# Side-chain edits in a minibinder against a DUF3368 protein

The target is a DUF3368 domain-containing protein from Euryarchaeota, possibly a single domain of it.

Target sequence: MIVVSNTSPLIVLSNIGEFEILHRLFNKIIIPEGVAEEFGDSVPEWIEIRGVKNRILVDLLREKLHRGEAETIALAIELDADLVIIDDKAARNTAQSLGLRVTGTVGLILLAKRRGYYDEIKPVIEKLIKKGFRLSKEIIENILREAGEL

Starting minibinder sequence: DEEEEAARRLRDRYGERFIEIFRALGKPELERRFRAGEMSAEDLRQFVRFAVAFENDPEFRRFMLAQ

Co-folded model of the target and the binder:
């Protein structure tokens, strides 16, 4: 399984102390060099850093998206990734238009719940909100309902 | 070699579509590089995905064309 991640999921999961769920869910993930620079900290051995060979696609996407997002999408296409992890709505829509399967930080938490890595995700969602991740009341209720916690 | 032949086939099949997209997006240097044969077969294969989305997804097209 080939999984490529953008910067925001790494930073957000790190900030709430839930970084290890990426390891548990996927065993290995790949990030482009631009994401590694944006993250700004060393990564564990189970995160592989790769350069994007197709700079043409990156250059086109950079017109509308940040470097990490453009490189994440281009690298995912280059590797024929099974999943790409992106939080920004425009970047997610772009990835989907290009035929990629997309999830975000909340999707990862829900998947971790389904895999039995969390007994309850409500405390994890509360940490997201406390750390500034913006979720409306309706979205929070839908997330908890999907997890069977509402 | 096989990569050069693959690039030639992609240019023959998709070339007019690529050029239209480069012009629509205001990318004359990409058009120049394409016409000069400076794009690998792998670059072109990935750009086919872009071109298909650009032609078939009106919301993606509008997003990419917006200033």
């Amino acid at each position: 399984m080939i999984v490529v991640s953008n910067t925001s999921p790494l930073i957000v999961l790190s900030n709430i102390g839930e970084f290890e769920i990426l390891h548990r869910l996927f065993n290995k993930i790949i990030i482009p060099e631009g994401v590694a620079e944006e993250f700004g900290d060393s990564v564990p051995e189970w995160i592989e850093i790769r350069g994007v060979k197709n700079r043409i696609l990156v250059d086109l996407l950079r017109e509308k998206l940040h470097r990490g997002e453009a490189e994440t999408i281009a690298l995912a296409i280059e590797l024929d990734a099974d999943l790409v992890i992106i939080d920004d709505k425009a970047a997610r829509n772009t990835a989907q238009s290009l035929g990629l399967r997309v999830t975000g930080t909340v999707g990862l938490i829900l998947l971790a719940k389904r895999r039995g890595y969390y007994d309850e995700i409500k405390p994890v969602i509360e940490k997201l909100i406390k750390k500034g991740f913006r979720l409306s009341k309706e979205i929070i209720e839908n997330i908890l309902r999907e997890a069977g916690e509402l | 070699d096989e990569e050069e032949e693959a690039a030639r086939r992609l240019r023959d099949r998709y070339g007019e579509r690529f050029i239209e997209i480069f012009r629509a997006l205001g990318k004359p240097e990409l058009e120049r590089r394409f016409r000069a044969g400076e794009m690998s077969a792998e670059d072109l294969r990935q750009f086919v995905r872009f071109a298909v989305a650009f032609e078939n997804d009106p919301e993606f097209r509008r997003f990419m064309l917006a200033q």

No experiment stands behind the structures or the binding outcomes given here; both are computed predictions.

(1) The edit p.Arg33Phe, in the binder's second helix, is predicted to be harmless relative to the starting design, which serves as the reference. Arg33 only grazes the target's Ile56, whereas the phenylalanine ring rests against it, a natural pairing of nonpolar groups. Elsewhere, however, binder Phe50 loses its contact with target Leu57. The gain and the loss may offset each other, and the edit is not kept.

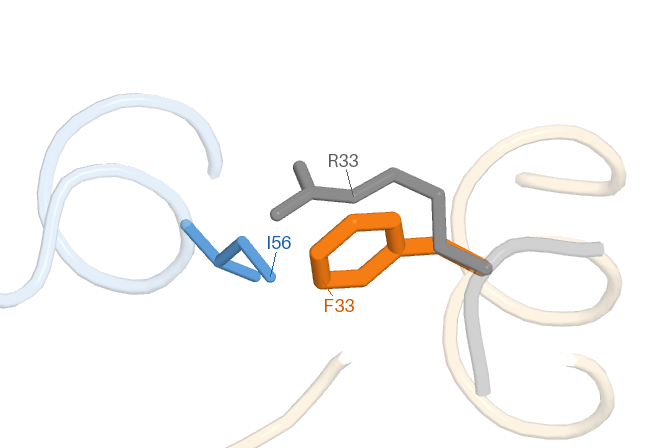
The p.Arg33Phe edit beside target Ile56, with the old side chain in gray, the new one in orange and the target in blue. Dashes in these pictures mark polar contacts in a single prediction; the text follows the consensus of the predictions, so the two can differ.

(2) With p.Gln67Glu, at the binder's C-terminus, predicted binding is essentially unchanged. Gln67 brushes the target's Lys64, and the glutamate makes no lasting contact at all. An acid near a lysine might form a salt bridge, but none appears, perhaps because the end of the chain is too mobile to hold one. The reference keeps Gln67.

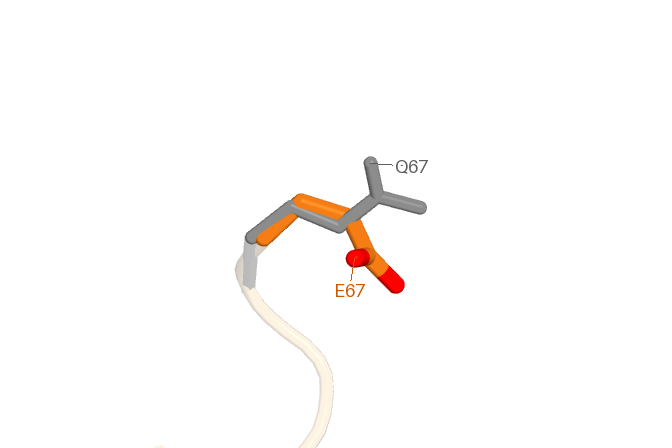
The p.Gln67Glu edit, with no target residue near enough to be drawn.

(3) The variant carrying p.Leu25Gln, in the binder's first helix, is predicted to bind more weakly. Leu25 has only a glancing contact with target Leu60, and the glutamine actually lies more fully against that residue. Closer contact need not be better contact, since a polar amide gives up hydrogen bonds to water and gets none back from a leucine. Binder Glu42 also comes close to target Glu78, bringing like charges together. Either effect could contribute to the decline, and Leu25 stays.

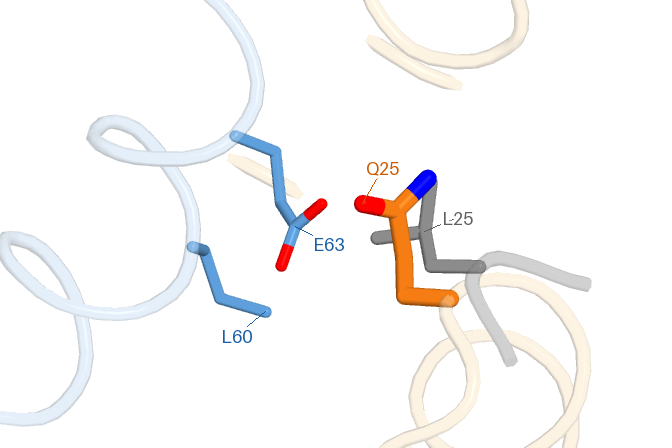
The p.Leu25Gln edit with target Leu60 and Glu63.

(4) In the loop between the binder's third and fourth helices, p.Asp57Arg is predicted to be severely harmful. Asp57 forms a hydrogen bond with target Ser97, a role that suits a short side chain with accepting oxygens. Arginine is much longer, has the opposite charge and donates hydrogen bonds instead. The variant cannot be placed on the target with any confidence, so its contacts are unknown, and a mismatch of length or bonding pattern is only an inference. The edit is discarded.

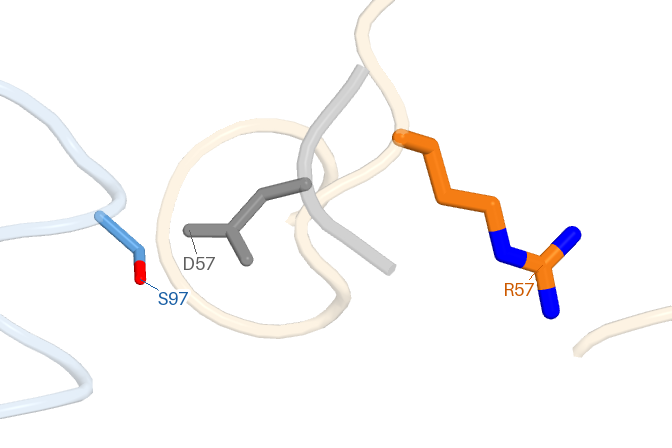
The p.Asp57Arg variant laid onto the pose of the reference, with target Ser97.

(5) Weaker binding is predicted for p.Arg49Met, in the binder's third helix. Arg49 does double duty, lying against target Ile77 while hydrogen bonding to the backbone of target Leu98. Methionine preserves the contact with Ile77, but its side chain has no donor to offer a backbone carbonyl. The missing hydrogen bond is the likeliest cause, which suggests that the polar tip of the arginine matters even among these nonpolar neighbours. The reference retains Arg49.

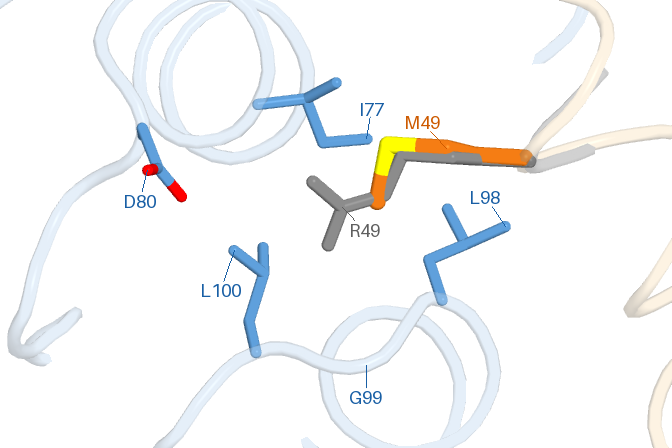
The p.Arg49Met edit with target Ile77, Asp80, Leu98, Gly99 and Leu100.

(6) With p.Leu30Val, in the second helix, the binder is predicted to bind more tightly. Leu30 reaches both Ile56 and Leu60 of the target, while the shorter valine reaches only Ile56. The surrounding contacts rearrange as well. Binder Phe47 now meets target Ile56 and Leu57, binder Asp43 trades target Ile56 for Asn54, and binder Phe50 loses target Leu60. A plausible reading is that the smaller side chain lets the Phe47 ring settle across the nonpolar face of the target helix, while a charged group leaves that face. This variant becomes the reference.

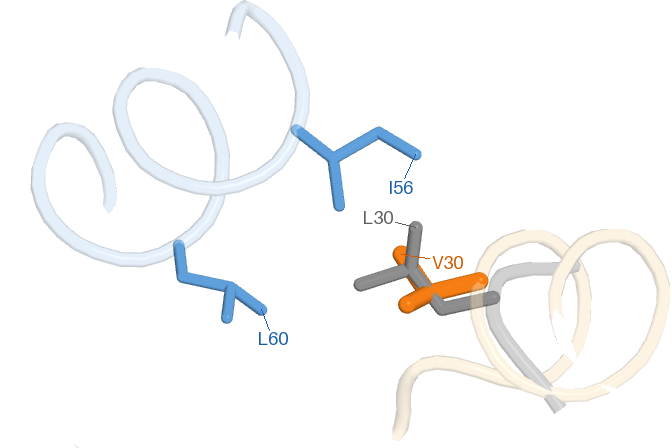
The p.Leu30Val edit with target Ile56 and Leu60.

(7) Added to the Val30 design, p.Asp43Gln in the third helix is predicted to be helpful. Asp43 touches Asn54, in a loop of the target, without hydrogen bonding to it. Glutamine keeps the contact and adds the bond. It is longer by a methylene group, and its amide can both donate and accept, which makes it a versatile partner for an asparagine. The new bond probably accounts for the gain, perhaps aided by the removal of a charge near target Ile56. The reference now carries both Val30 and Gln43.

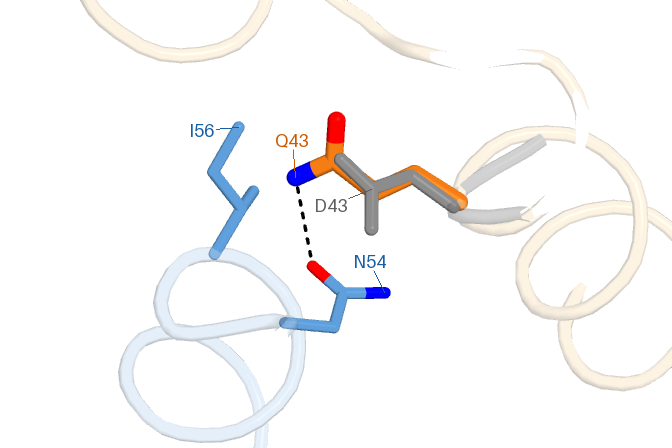
The p.Asp43Gln edit with target Asn54 and Ile56.

(8) The variant with p.Phe22Arg, in the first helix, is predicted to bind far more weakly. Phe22 just reaches target Leu60, and the arginine has no persistent contact with the target. Farther away, binder Gln43 loses its hydrogen bond to target Asn54, although the backbone of binder Phe63 gains one to target Lys64. The faint contact at position 22 hardly explains so large an effect. Phe22 may instead help hold the binder's helices together, so that a charge in its place disturbs the surface they present. The phenylalanine is retained.

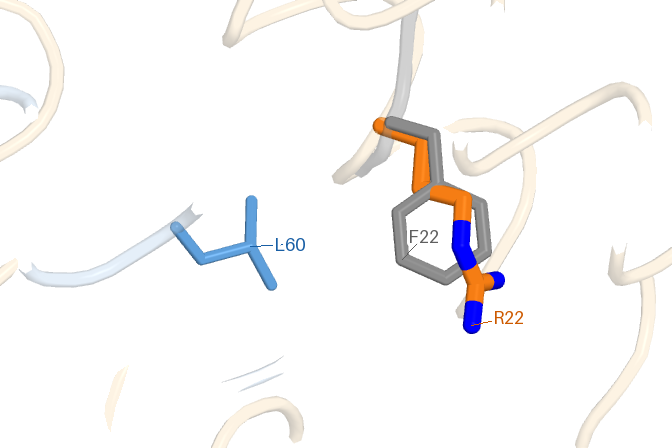
The p.Phe22Arg edit with target Leu60.

(9) In the loop after the binder's third helix, p.Asp57Asn is predicted to be harmless. Asparagine is nearly the same size and shape as aspartate, and it maintains the hydrogen bond to target Ser97. The negative charge therefore seems dispensable. Taken with the arginine variant, this suggests that the position needs a short polar side chain able to accept a hydrogen bond. With no advantage from the change, the reference keeps Asp57.

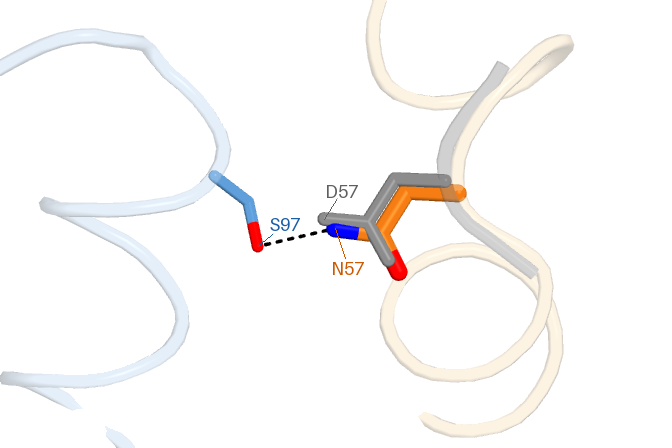
The p.Asp57Asn edit with target Ser97.

(10) The edit p.Val52Glu, in the third helix, makes no appreciable difference to predicted binding. Neither valine nor glutamate engages the target in any sustained way, although this helix supplies much of the interface. Successive side chains in a helix point in different directions, and this one presumably faces where a carboxylate can remain in water. The edit is not carried forward.

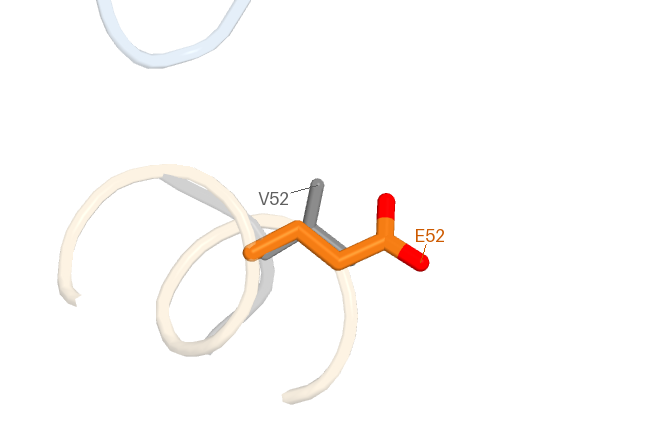
The p.Val52Glu edit, with no target residue within drawing range.

(11) Predicted binding stays about level with p.Glu16Ala, in the binder's first helix. Glu16 is clear of the target, and so is the alanine that replaces it. Removing the charge and most of the side chain thus costs no interface contact, and alanine is well suited to a helix. The position appears permissive, and the reference is unchanged.

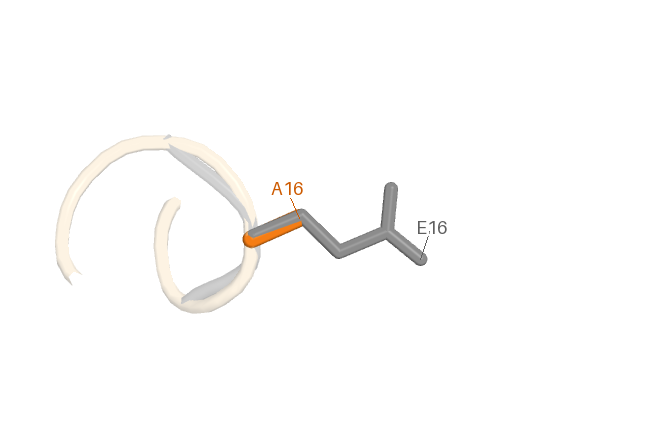
The p.Glu16Ala edit, which has no target residue close enough to show.

(12) Near the start of the first helix, p.Ala7Arg is predicted to be neutral. Neither the small residue nor the long, charged one has a stable contact with the target. Elsewhere, binder Lys27 no longer nestles against target Glu63, a change that the contacts at position 7 do not explain and that carries no evident penalty. Ala7 remains in the reference.

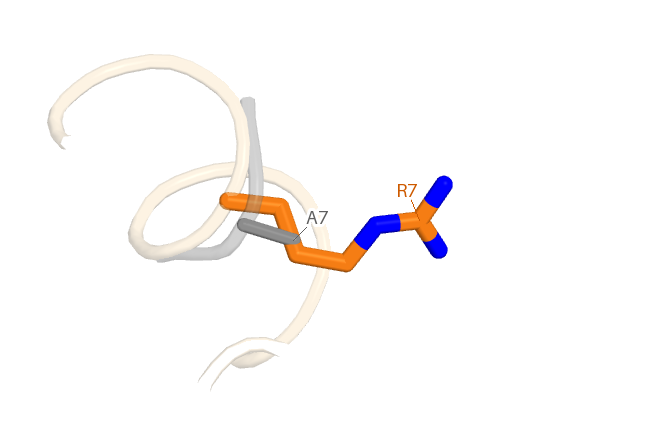
The p.Ala7Arg edit, with no target residue near enough to appear.

(13) A large loss of binding is predicted for p.Phe60Val, in the binder's fourth helix. The Phe60 ring lies across Thr94, Ser97 and Leu98 on a helix of the target. Valine only skims target Asn93, Thr94 and Ser97, and no longer reaches Leu98. Both side chains are nonpolar, so the difference probably lies in size and shape, with valine too short to cover the patch. The same residue that helps at position 30 is a poor substitute here, and Phe60 stays.

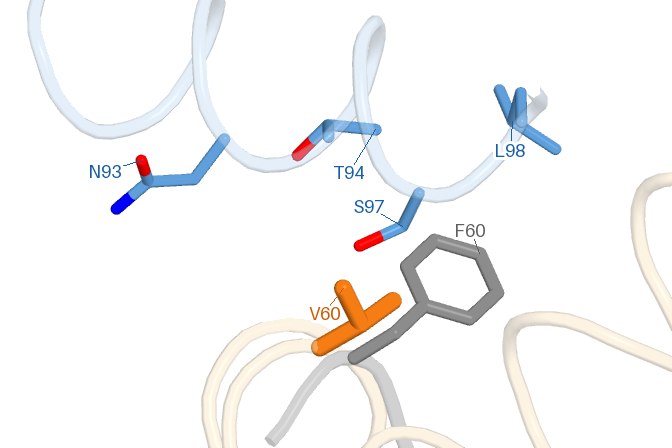
The p.Phe60Val edit with target Asn93, Thr94, Ser97 and Leu98.

(14) With p.Met39Val, in the loop before the third helix, the binder is predicted to bind more weakly. The long, flexible Met39 extends to lie against target Ile56, which the short, branched valine can scarcely reach. Binder Gln46 picks up a contact with target Glu78, but this evidently does not compensate. The decline is consistent with poorer coverage of Ile56, and the reference keeps its methionine.

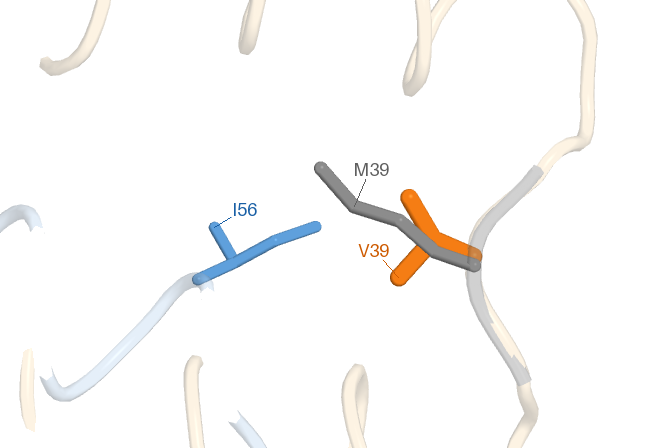
The p.Met39Val edit with target Ile56.

(15) At the C-terminus, p.Gln67Asn leaves predicted binding much as it is. The shorter amide keeps the same marginal contact with target Lys64, and the backbone of binder Phe63 gains a hydrogen bond to that lysine. An extra bond in a model thus does not always bring a better outcome. As with the glutamate variant, the identity of the terminal side chain seems to matter little, and the edit is not adopted.

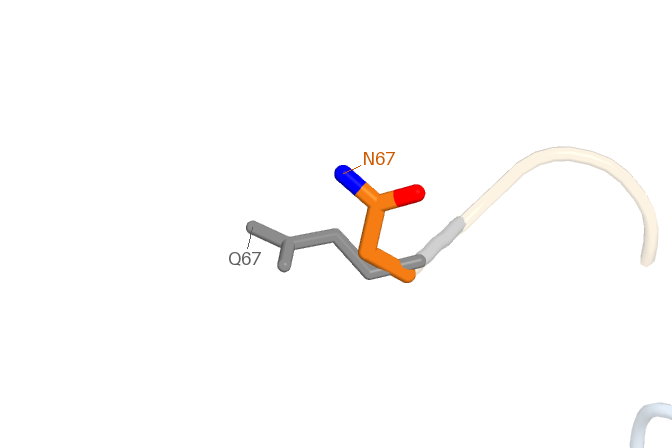
The p.Gln67Asn edit, with no target residue close enough to be included.

(16) The edit p.Ala53Leu, in the third helix, is predicted to be very harmful. Ala53 makes light contact with target Ser97 and Leu98, which might suggest room for a larger nonpolar group. The leucine variant, however, yields no reliable bound arrangement, so there are no new contacts to compare. One explanation is that the methyl group already fills the available space, and that leucine crowds either the target or neighbouring binder side chains. The reference keeps Ala53.

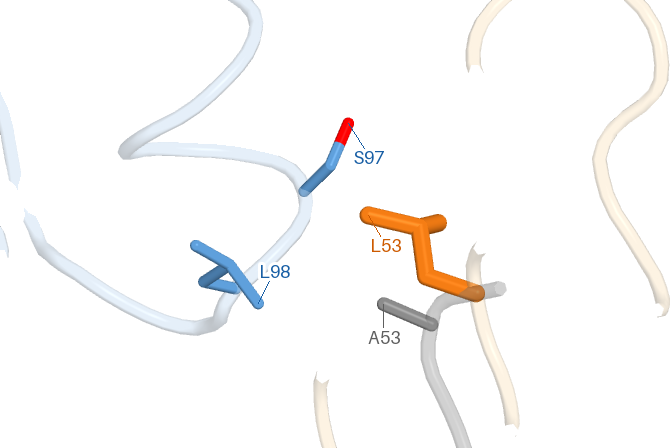
The p.Ala53Leu edit with target Ser97 and Leu98.

The best design overall is variant 7, which combines p.Leu30Val and p.Asp43Gln. It is predicted to bind more tightly than the starting design, and its interface is modelled with confidence.

Final minibinder sequence: DEEEEAARRLRDRYGERFIEIFRALGKPEVERRFRAGEMSAEQLRQFVRFAVAFENDPEFRRFMLAQ

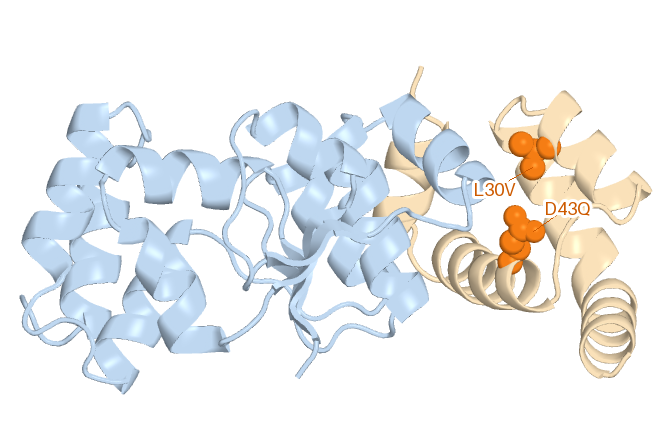
The whole final complex, with the target in pale blue, the binder in pale orange and the side chains that differ from the start as orange spheres.

Against this target, the predictions favor nonpolar side chains of well-matched size on two helical patches. The first, formed by target Ile56, Leu57 and Leu60, is covered by binder Val30, Met39, Phe47 and Phe50, with Arg33 and Lys27 alongside. Position 30 does better with valine than with leucine, whereas position 39 appears to need the reach of methionine. The second patch, target Thr94, Ser97 and Leu98, calls for a broad ring at binder position 60 and a small residue at 53.

Around these patches, the predictions favor polar groups that can complete a hydrogen bond: glutamine at binder position 43 for target Asn54, arginine at 49 for the backbone of target Leu98, and aspartate or asparagine at 57 for target Ser97. The model also shows binder Gln46 bonding to target Asn54, binder Lys27 forming a salt bridge with target Glu63, and binder Phe63, Met64 and Ala66 gathering around target Lys64, though no variant tests these directly.

The changes to avoid are added bulk at binder position 53, a long basic side chain at 57, shortening at 39 or 60, and loss of the donor at 49. Polar replacements for Phe22 and Leu25 are also disfavored, even though these residues hardly meet the target. Binder positions 7, 16, 33, 52 and 67 tolerate the substitutions tried, with no predicted gain.